Engineer: The target is an SDR family NAD(P)-dependent oxidoreductase from Mycobacteriaceae: MGRVAVITGASRGIDAPTALVLAEQGFRVVVNYRSSAEQADEVVRAATAAGGEAVAIRADVTAPDDVAGMFEETERRWGRVDVLVHNALIPDDVTSFADLSWEQLGGKLDRELHAAFLVTKAVVPGMISRNYGRLVYLTTVLSRRPTAILAWLR

The starting minibinder is: MSISEILNIALQLLAEMARQYGVEADIVVLEEIQRKVDKAKNPEERKEMAKEALRPYFKELFKN

The two are predicted to dock like this:
Amino acid sequence: MGRVAVITGASRGIDAPTALVLAEQGFRVVVNYRSSAEQADEVVRAATAAGGEAVAIRADVTAPDDVAGMFEETERRWGRVDVLVHNALIPDDVTSFADLSWEQLGGKLDRELHAAFLVTKAVVPGMISRNYGRLVYLTTVLSRRPTAILAWLR
Amino acid sequence: MSISEILNIALQLLAEMARQYGVEADIVVLEEIQRKVDKAKNPEERKEMAKEALRPYFKELFKN
């Protein structure tokens, strides 16, 4: 039985190779895109050419109805989600707290954190029910400045 | 502390909430992995670099 993986934000960088690797390992892979169907189709074609199984599904992961629809289609098609790879794309942002505006912070919360929350909530109940699940969140920053967080707290 | 660091902390909390229900959750910091993948000479090398970088998070699911 093939396991099912959903990869959100699969455009470039590590996301496309991730879809290929999972497909080659026997996963059925959902390649999520928001606006660039051509890029998502390239990933699907590459996964298929490597002998894997993949589909592109359009969803804006900041929109609750889009998230629900994508995971409903995934469940309808393949019956489960075993792995979520979520690209929690958090641009490298060096704005200090002193210069940070609410608009900058609130905007990121409303988009990036909310998206992560929505996709996680969509898969966790099924994972609990099947007693198996794996969440991999891809992020860009913490390792560059972990000491800043630690120093701030001291 | 940057916006990215704040959001990363929030993601760690979300991951911990999932772990409390027995769901394995990992946060992968892409900077080192992305740098390696960007140096790949061709798509096959890029795929192999991504595979090895992800192996710790998919260990039993990666058959090779």

Analyst: Every structure and every effect on binding here is computed, not measured.

Engineer: Claim: with methionine in place of Leu7 and tyrosine in place of Phe58, the binder improves on the start. Agree or disagree?

Analyst: Disagree; it's predicted to bind worse. In helix 1, Met7 keeps leucine's contacts and adds the target's Glu112 and Leu113. In helix 3, Phe58 lies against the target's Leu22, Val83, Arg134 and Val136, whereas tyrosine finds no stable partner. Its hydroxyl may suit that mostly greasy patch poorly.

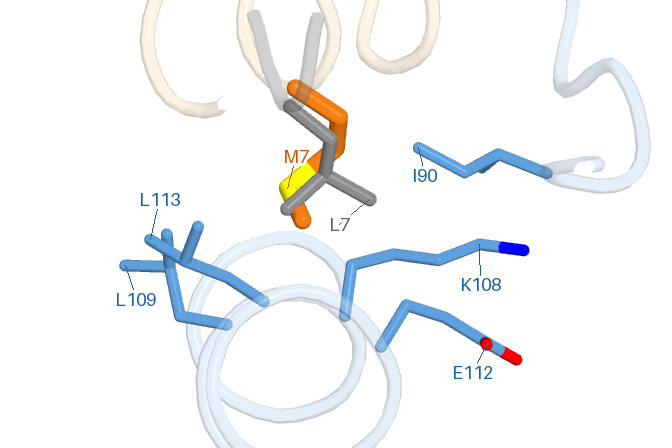
Methionine (orange) in place of Leu7 (gray), with target residues in blue, including Ile90, Leu109 and Leu113. Throughout, dashed lines are the polar contacts of just the one model drawn; the text goes by what most predictions agree on, which may be fewer bonds.

Engineer: How's binding affected by glutamate in place of Tyr21 and proline in place of Val29?

Analyst: Positively, in the prediction, so this becomes the running best. Glu21 touches the target's Ile128 as tyrosine did. On the binder's strand, Pro29 gives up valine's contact with target Val141 and only grazes Thr139. Binder Lys51 gains a salt bridge to target Glu24, but the local contacts don't explain the improvement.

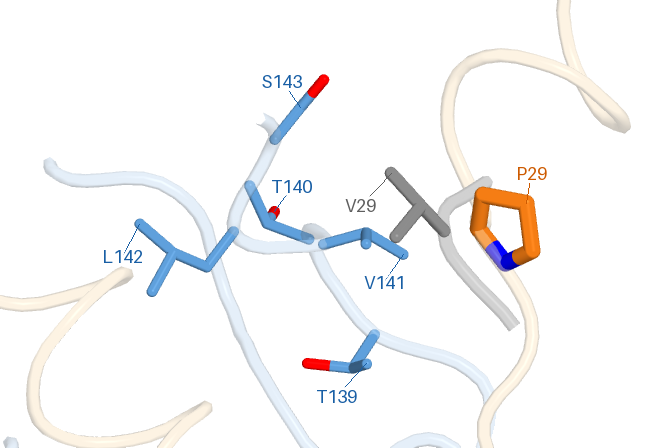
Proline in place of Val29, near the target's Thr139 and Val141.

Engineer: If tyrosine in place of Leu7 and asparagine in place of Leu11 were the only differences from the running best, would binding remain the same?

Analyst: No, it's expected to decrease. Tyr7 reaches more of the target, even hydrogen-bonding to Glu112's backbone. But Asn11 trades leucine's contacts with target Ala88 and Tyr137 for Thr139, and a polar amide probably fills that hydrophobic space badly.

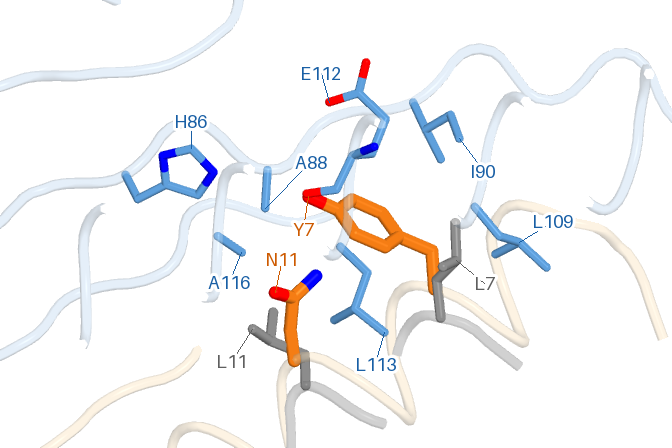
Tyrosine in place of Leu7 and asparagine in place of Leu11, near the target's Ala88 and Glu112.

Engineer: Claim: glutamate in place of Asp26, with aspartate in place of Glu60, beats the running best. Agree or disagree?

Analyst: Agree, it's predicted to bind better, and both replacements carry forward. Glu26 keeps the strand's backbone hydrogen bonds to target Leu135 and Tyr137 but drops the salt bridge to Arg134, while Asp60, in the tail, retains its own. Binder Phe58 gains a backbone hydrogen bond to that arginine. Neither replacement can be credited alone.

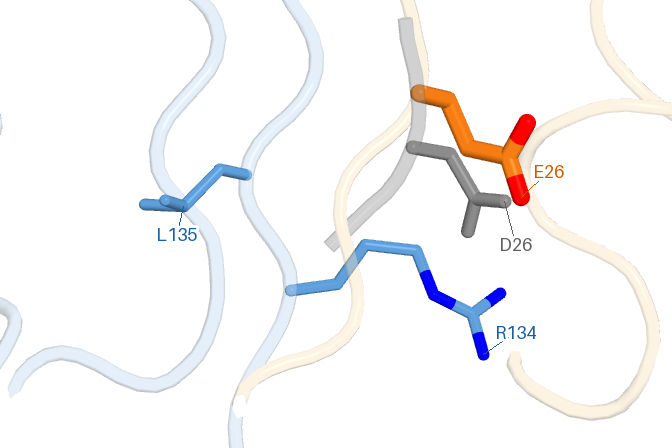
Glutamate in place of Asp26, beside the target's Arg134 and Leu135.

Engineer: How's binding affected by valine in place of Leu14 and lysine in place of Tyr57?

Analyst: Very negatively, by prediction. Leu14, in helix 1, rests on the target's Ala116, Phe117 and Thr120; valine reaches only Thr120, probably leaving a hydrophobic gap. Lys57 also loses tyrosine's faint contact with target Arg134.

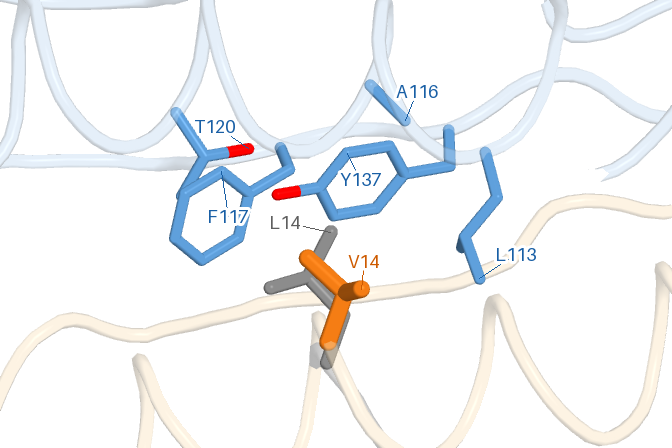
Valine in place of Leu14, facing the target's Ala116, Phe117 and Thr120.

Engineer: With tryptophan in place of Ile33 and glutamate in place of Asp38, would binding hold level?

Analyst: No, it's predicted to fall sharply. Both sit in helix 2. Trp33 still meets the target's Ile14, and neither acid at 38 makes a lasting contact. Binder Val37 loses Ile14, so the bulky indole may disturb the helix's fit.

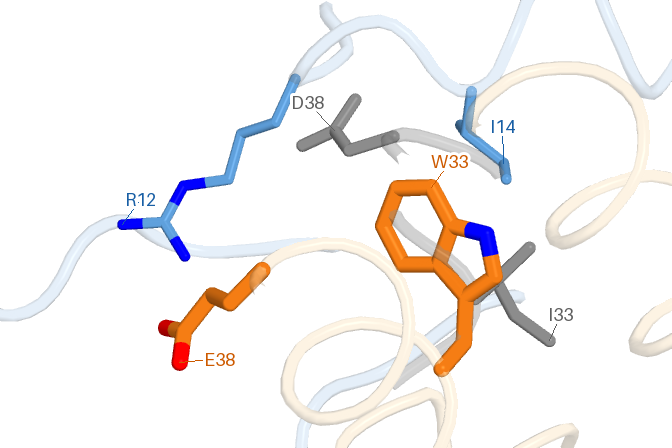
Tryptophan in place of Ile33 and glutamate in place of Asp38, with the target's Arg12 and Ile14.

Engineer: Claim: valine in place of Ile9, with phenylalanine in place of Leu14, binds better. Agree or disagree?

Analyst: Disagree; it's predicted to be about equal, so the running best stays. Phe14 keeps target Ala116 and Phe117 and swaps Thr120 for Leu113 and Tyr137, suggesting room for another large hydrophobic group. Val9 exchanges a brush with target Leu150 for contact with Ile149.

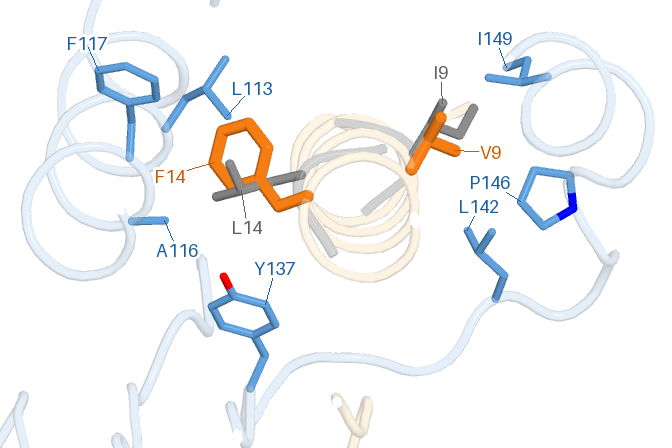
Phenylalanine in place of Leu14 and valine in place of Ile9, near the target's Phe117 and Ile149.

Engineer: What do arginine in place of Glu31 and asparagine in place of Tyr57 do to binding?

Analyst: They weaken it, in the prediction. Position 31, in helix 2, reverses charge and moves from the target's Thr140 to Leu142, while Asn57 skims Arg134 as tyrosine did. Binder Ile33 and Val37 both lose target Ile14, which may account for the drop.

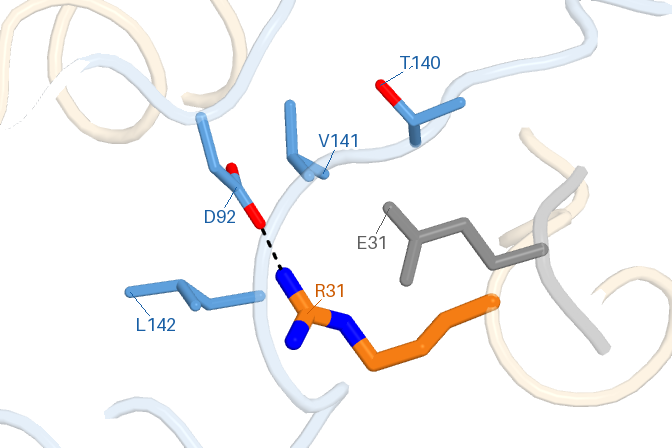
Arginine in place of Glu31, near the target's Thr140 and Leu142.

Engineer: Given valine in place of Ser4 and tyrosine in place of Glu26, would binding remain the same?

Analyst: Yes, it's expected to stay about level, and neither is kept. Val4 adds target Asp93 to serine's contact with Ile90. Tyr26 leans on target Arg134 and preserves the backbone hydrogen bonds, which seem to matter more here than a negative charge.

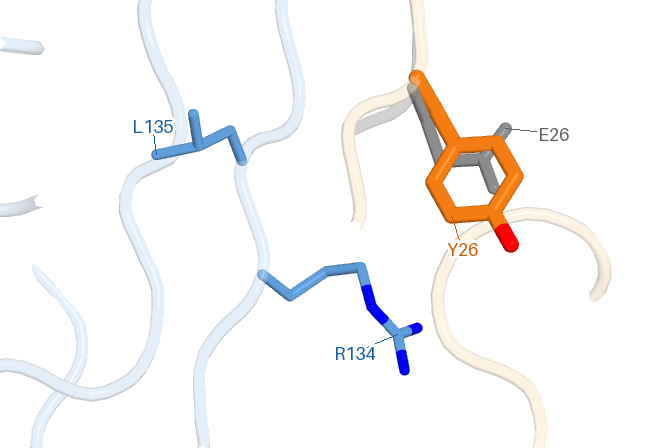
Tyrosine in place of Glu26, beside the target's Arg134 and Leu135.

Engineer: Claim: glutamate in place of Asn8, with serine in place of Lys47, improves binding. Agree or disagree?

Analyst: Disagree; predicted binding is worse. Lys47, in helix 3, lies on the target's Leu20 and pairs with its Glu24; short, neutral serine loses the salt bridge and hardly reaches Leu20. Glu8 replaces several glancing contacts with one to target Leu142, putting charge against a hydrophobic residue. Either could hurt.

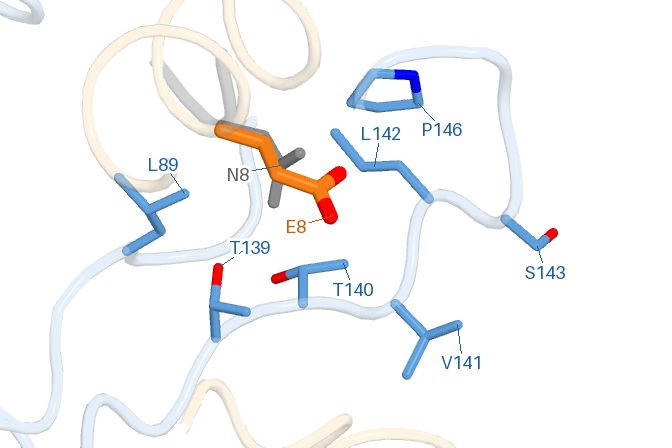
Glutamate in place of Asn8, near the target's Thr139, Leu142 and Ser143.

Engineer: How's binding affected by leucine in place of Lys59 and glutamate in place of Lys63?

Analyst: Negatively, as modelled. In the tail, Leu59 loses a marginal contact with target Arg134. Glu63 removes a like-charge approach to target Arg3, but forms no salt bridge and loses the backbone hydrogen bond to Gln25, perhaps loosening the tail.

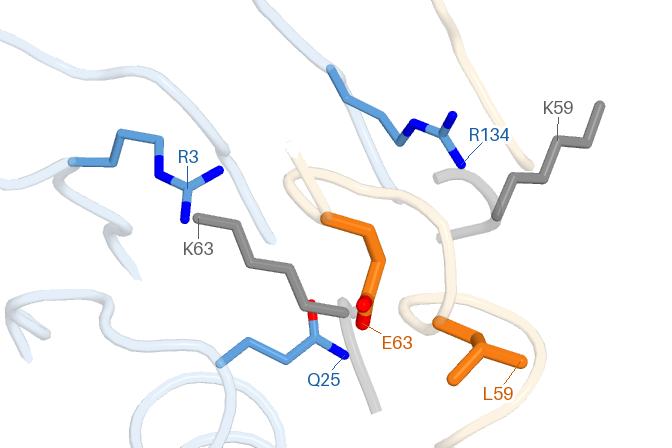
Glutamate in place of Lys63 and leucine in place of Lys59, with the target's Arg3, Gln25 and Arg134.

Engineer: If valine in place of Ala10 and tyrosine in place of Phe62 were the only differences, would binding be unchanged?

Analyst: No, the prediction is a decrease. Val10 touches the target's Leu113 just as alanine does. Tyr62 keeps target Gln25 but leaves Val21, so the tail may be missing a useful hydrophobic contact.

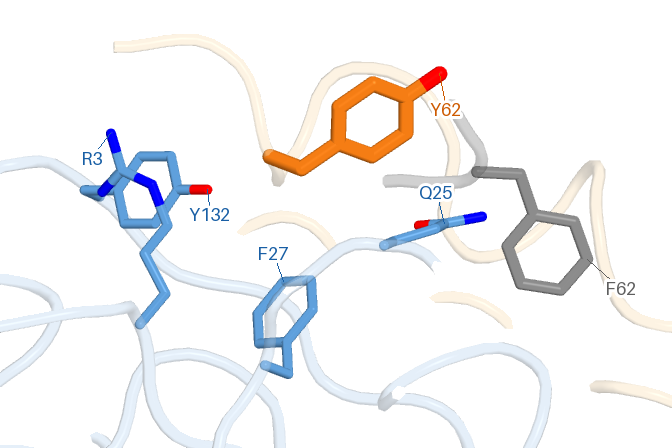
Tyrosine in place of Phe62, near the target's Gln25 and Phe27, with the old binder overlaid on the new pose.

Engineer: Claim: phenylalanine in place of Leu61, with leucine in place of Phe62, beats the running best. Agree or disagree?

Analyst: Disagree; it's expected to bind worse. Phe61 keeps the target's Tyr132 and Arg134 and adds Phe27, Val83 and Gly133. Yet Leu62, like tyrosine, loses target Val21, and helix 2 loses contacts with target Ile14. The broader packing apparently doesn't compensate.

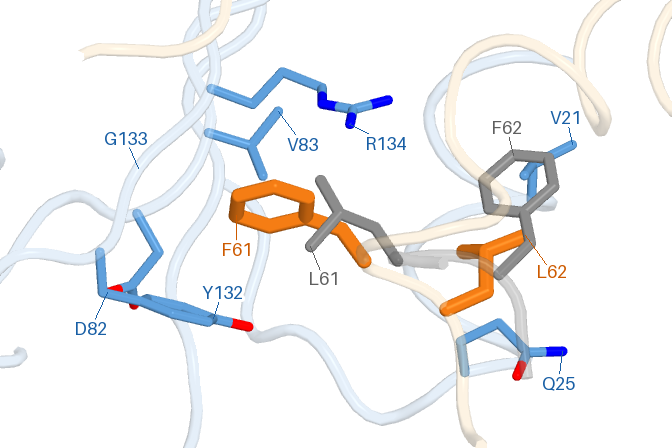
Phenylalanine in place of Leu61 and leucine in place of Phe62, near the target's Val21, Gln25 and Tyr132.

Engineer: How does binding respond to alanine in place of Leu54 and methionine in place of Lys63?

Analyst: With a large predicted loss. Leu54 sets helix 3 against the target's Thr18, whereas alanine's methyl scarcely reaches it, probably leaving a cavity. Met63 also loses the backbone hydrogen bond to target Gln25.

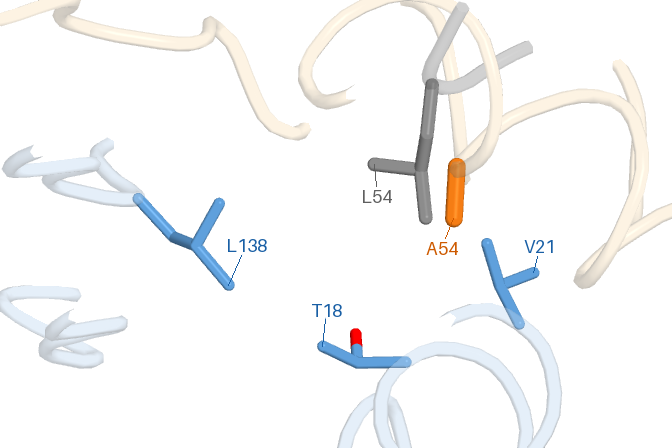
Alanine in place of Leu54, facing the target's Thr18 and Val21.

Engineer: Would binding remain the same with lysine in place of both Leu14 and Ala25?

Analyst: No, it's predicted to drop steeply. Lys14 has no lasting hold on the target's Ala116, Phe117 or Thr120, and Lys25, on the strand, only grazes Leu135, where alanine fitted. The binder shifts position, plausibly because these largely nonpolar sites can't accommodate charges.

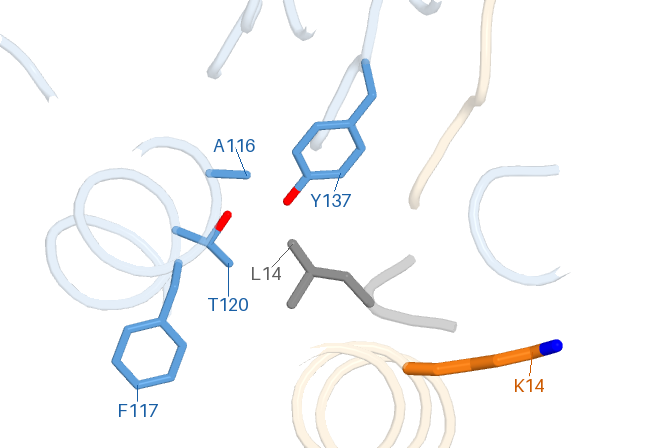
Lysine in place of Leu14, with the target's Ala116, Phe117 and Thr120.

Engineer: Claim: valine in place of Ile9, with isoleucine in place of Leu13, is an improvement. Agree or disagree?

Analyst: Disagree; it's modelled as about equal and isn't kept. Ile13 loses leucine's contacts with target Leu150 and Leu153, and Val9 just brushes Ile149. This side of helix 1 seems to contribute little.

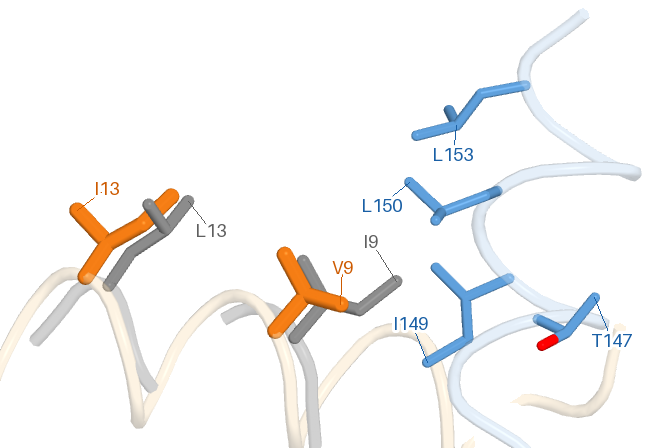
Valine in place of Ile9 and isoleucine in place of Leu13, with the target's Ile149, Leu150 and Leu153.

Engineer: How's binding affected by proline in place of the binder's Glu24 and asparagine in place of Tyr57?

Analyst: Very negatively, in the prediction. Pro24 keeps the strand's backbone hydrogen bond to target Leu135 but can't form glutamate's salt bridge with Arg134, a likely cost. Asn57 remains peripheral, though it appears in an earlier weaker variant too.

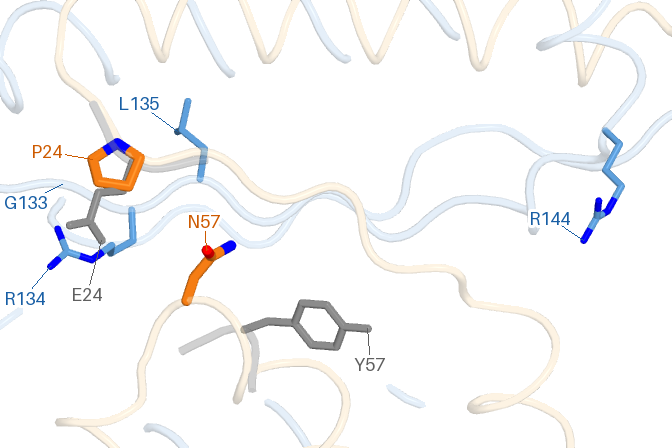
Proline in place of Glu24 and asparagine in place of Tyr57, near the target's Arg134 and Leu135.

Engineer: With isoleucine in place of Val28 and leucine in place of Lys63, would binding stay put?

Analyst: No, it's expected to decrease. Ile28 preserves the strand pairing and the contact with target Leu138, and adds Val136. Leu63 loses the backbone hydrogen bond to target Gln25, as glutamate and methionine do, making it the likelier cause.

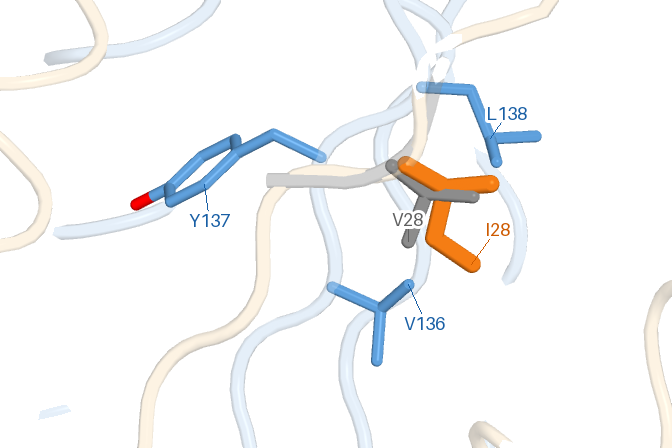
Isoleucine in place of Val28, against the target's Val136 and Leu138.

Engineer: Claim: proline in place of the binder's Glu24, with methionine in place of Phe62, binds better. Agree or disagree?

Analyst: Disagree; it's predicted to bind worse. Pro24 loses both the salt bridge and the packing against target Arg134. Met62 leaves target Val21 and Gln25 for Arg3. Both losses echo earlier steps, and either may contribute.

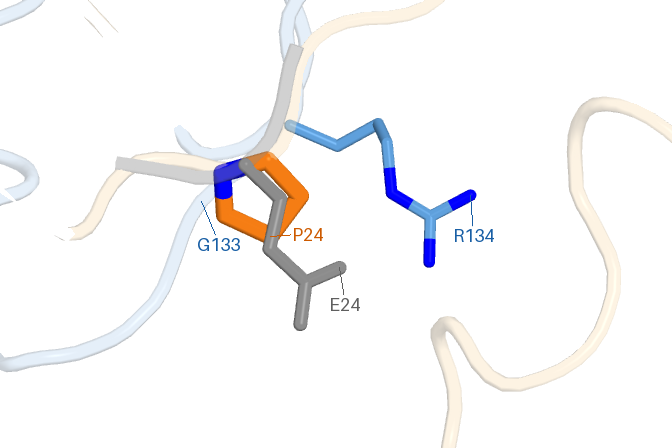
Proline in place of Glu24, beside the target's Gly133 and Arg134.

Engineer: Which design is best overall?

Analyst: The one carrying Glu21, Glu26, Pro29 and Asp60, predicted to bind far better than the start, with a confidently modelled interface: MSISEILNIALQLLAEMARQEGVEAEIVPLEEIQRKVDKAKNPEERKEMAKEALRPYFKDLFKN

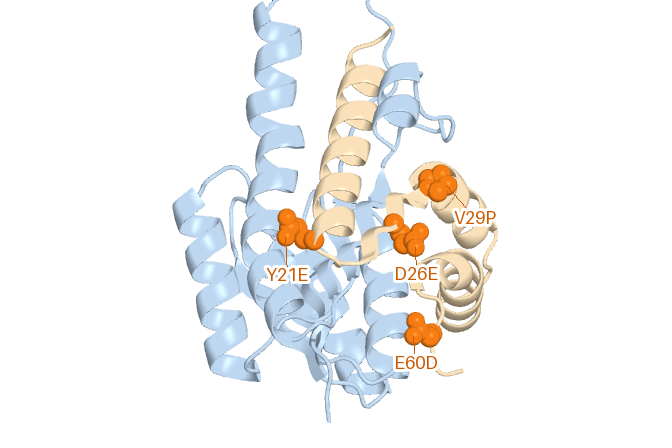
The final complex, with the target pale blue, the binder pale orange and the changed side chains as orange spheres.

Engineer: What does this target want from a binder?

Analyst: The predictions favor a strand, binder residues 24 to 28, paired with the backbone of target Leu135, Tyr137 and Thr139, and flanked by hydrophobic helix faces. On the binder, that means leucine at 7, 11 and 54, leucine or phenylalanine at 14, isoleucine at 33, and phenylalanine at 58 and 62. They also favor acids at 24 and 60 for target Arg134, lysines at 47 and 51 for target Glu24, and Lys63, whose backbone bonds to target Gln25. Positions 4, 9, 13 and 26 look tolerant.

Since replacements come in pairs, individual blame is inferred. Still, the predictions argue against shrinking 14 or 54, polar or charged groups at the hydrophobic sites, tryptophan at 33 and proline at 24. Extra contacts alone don't reliably improve predicted binding.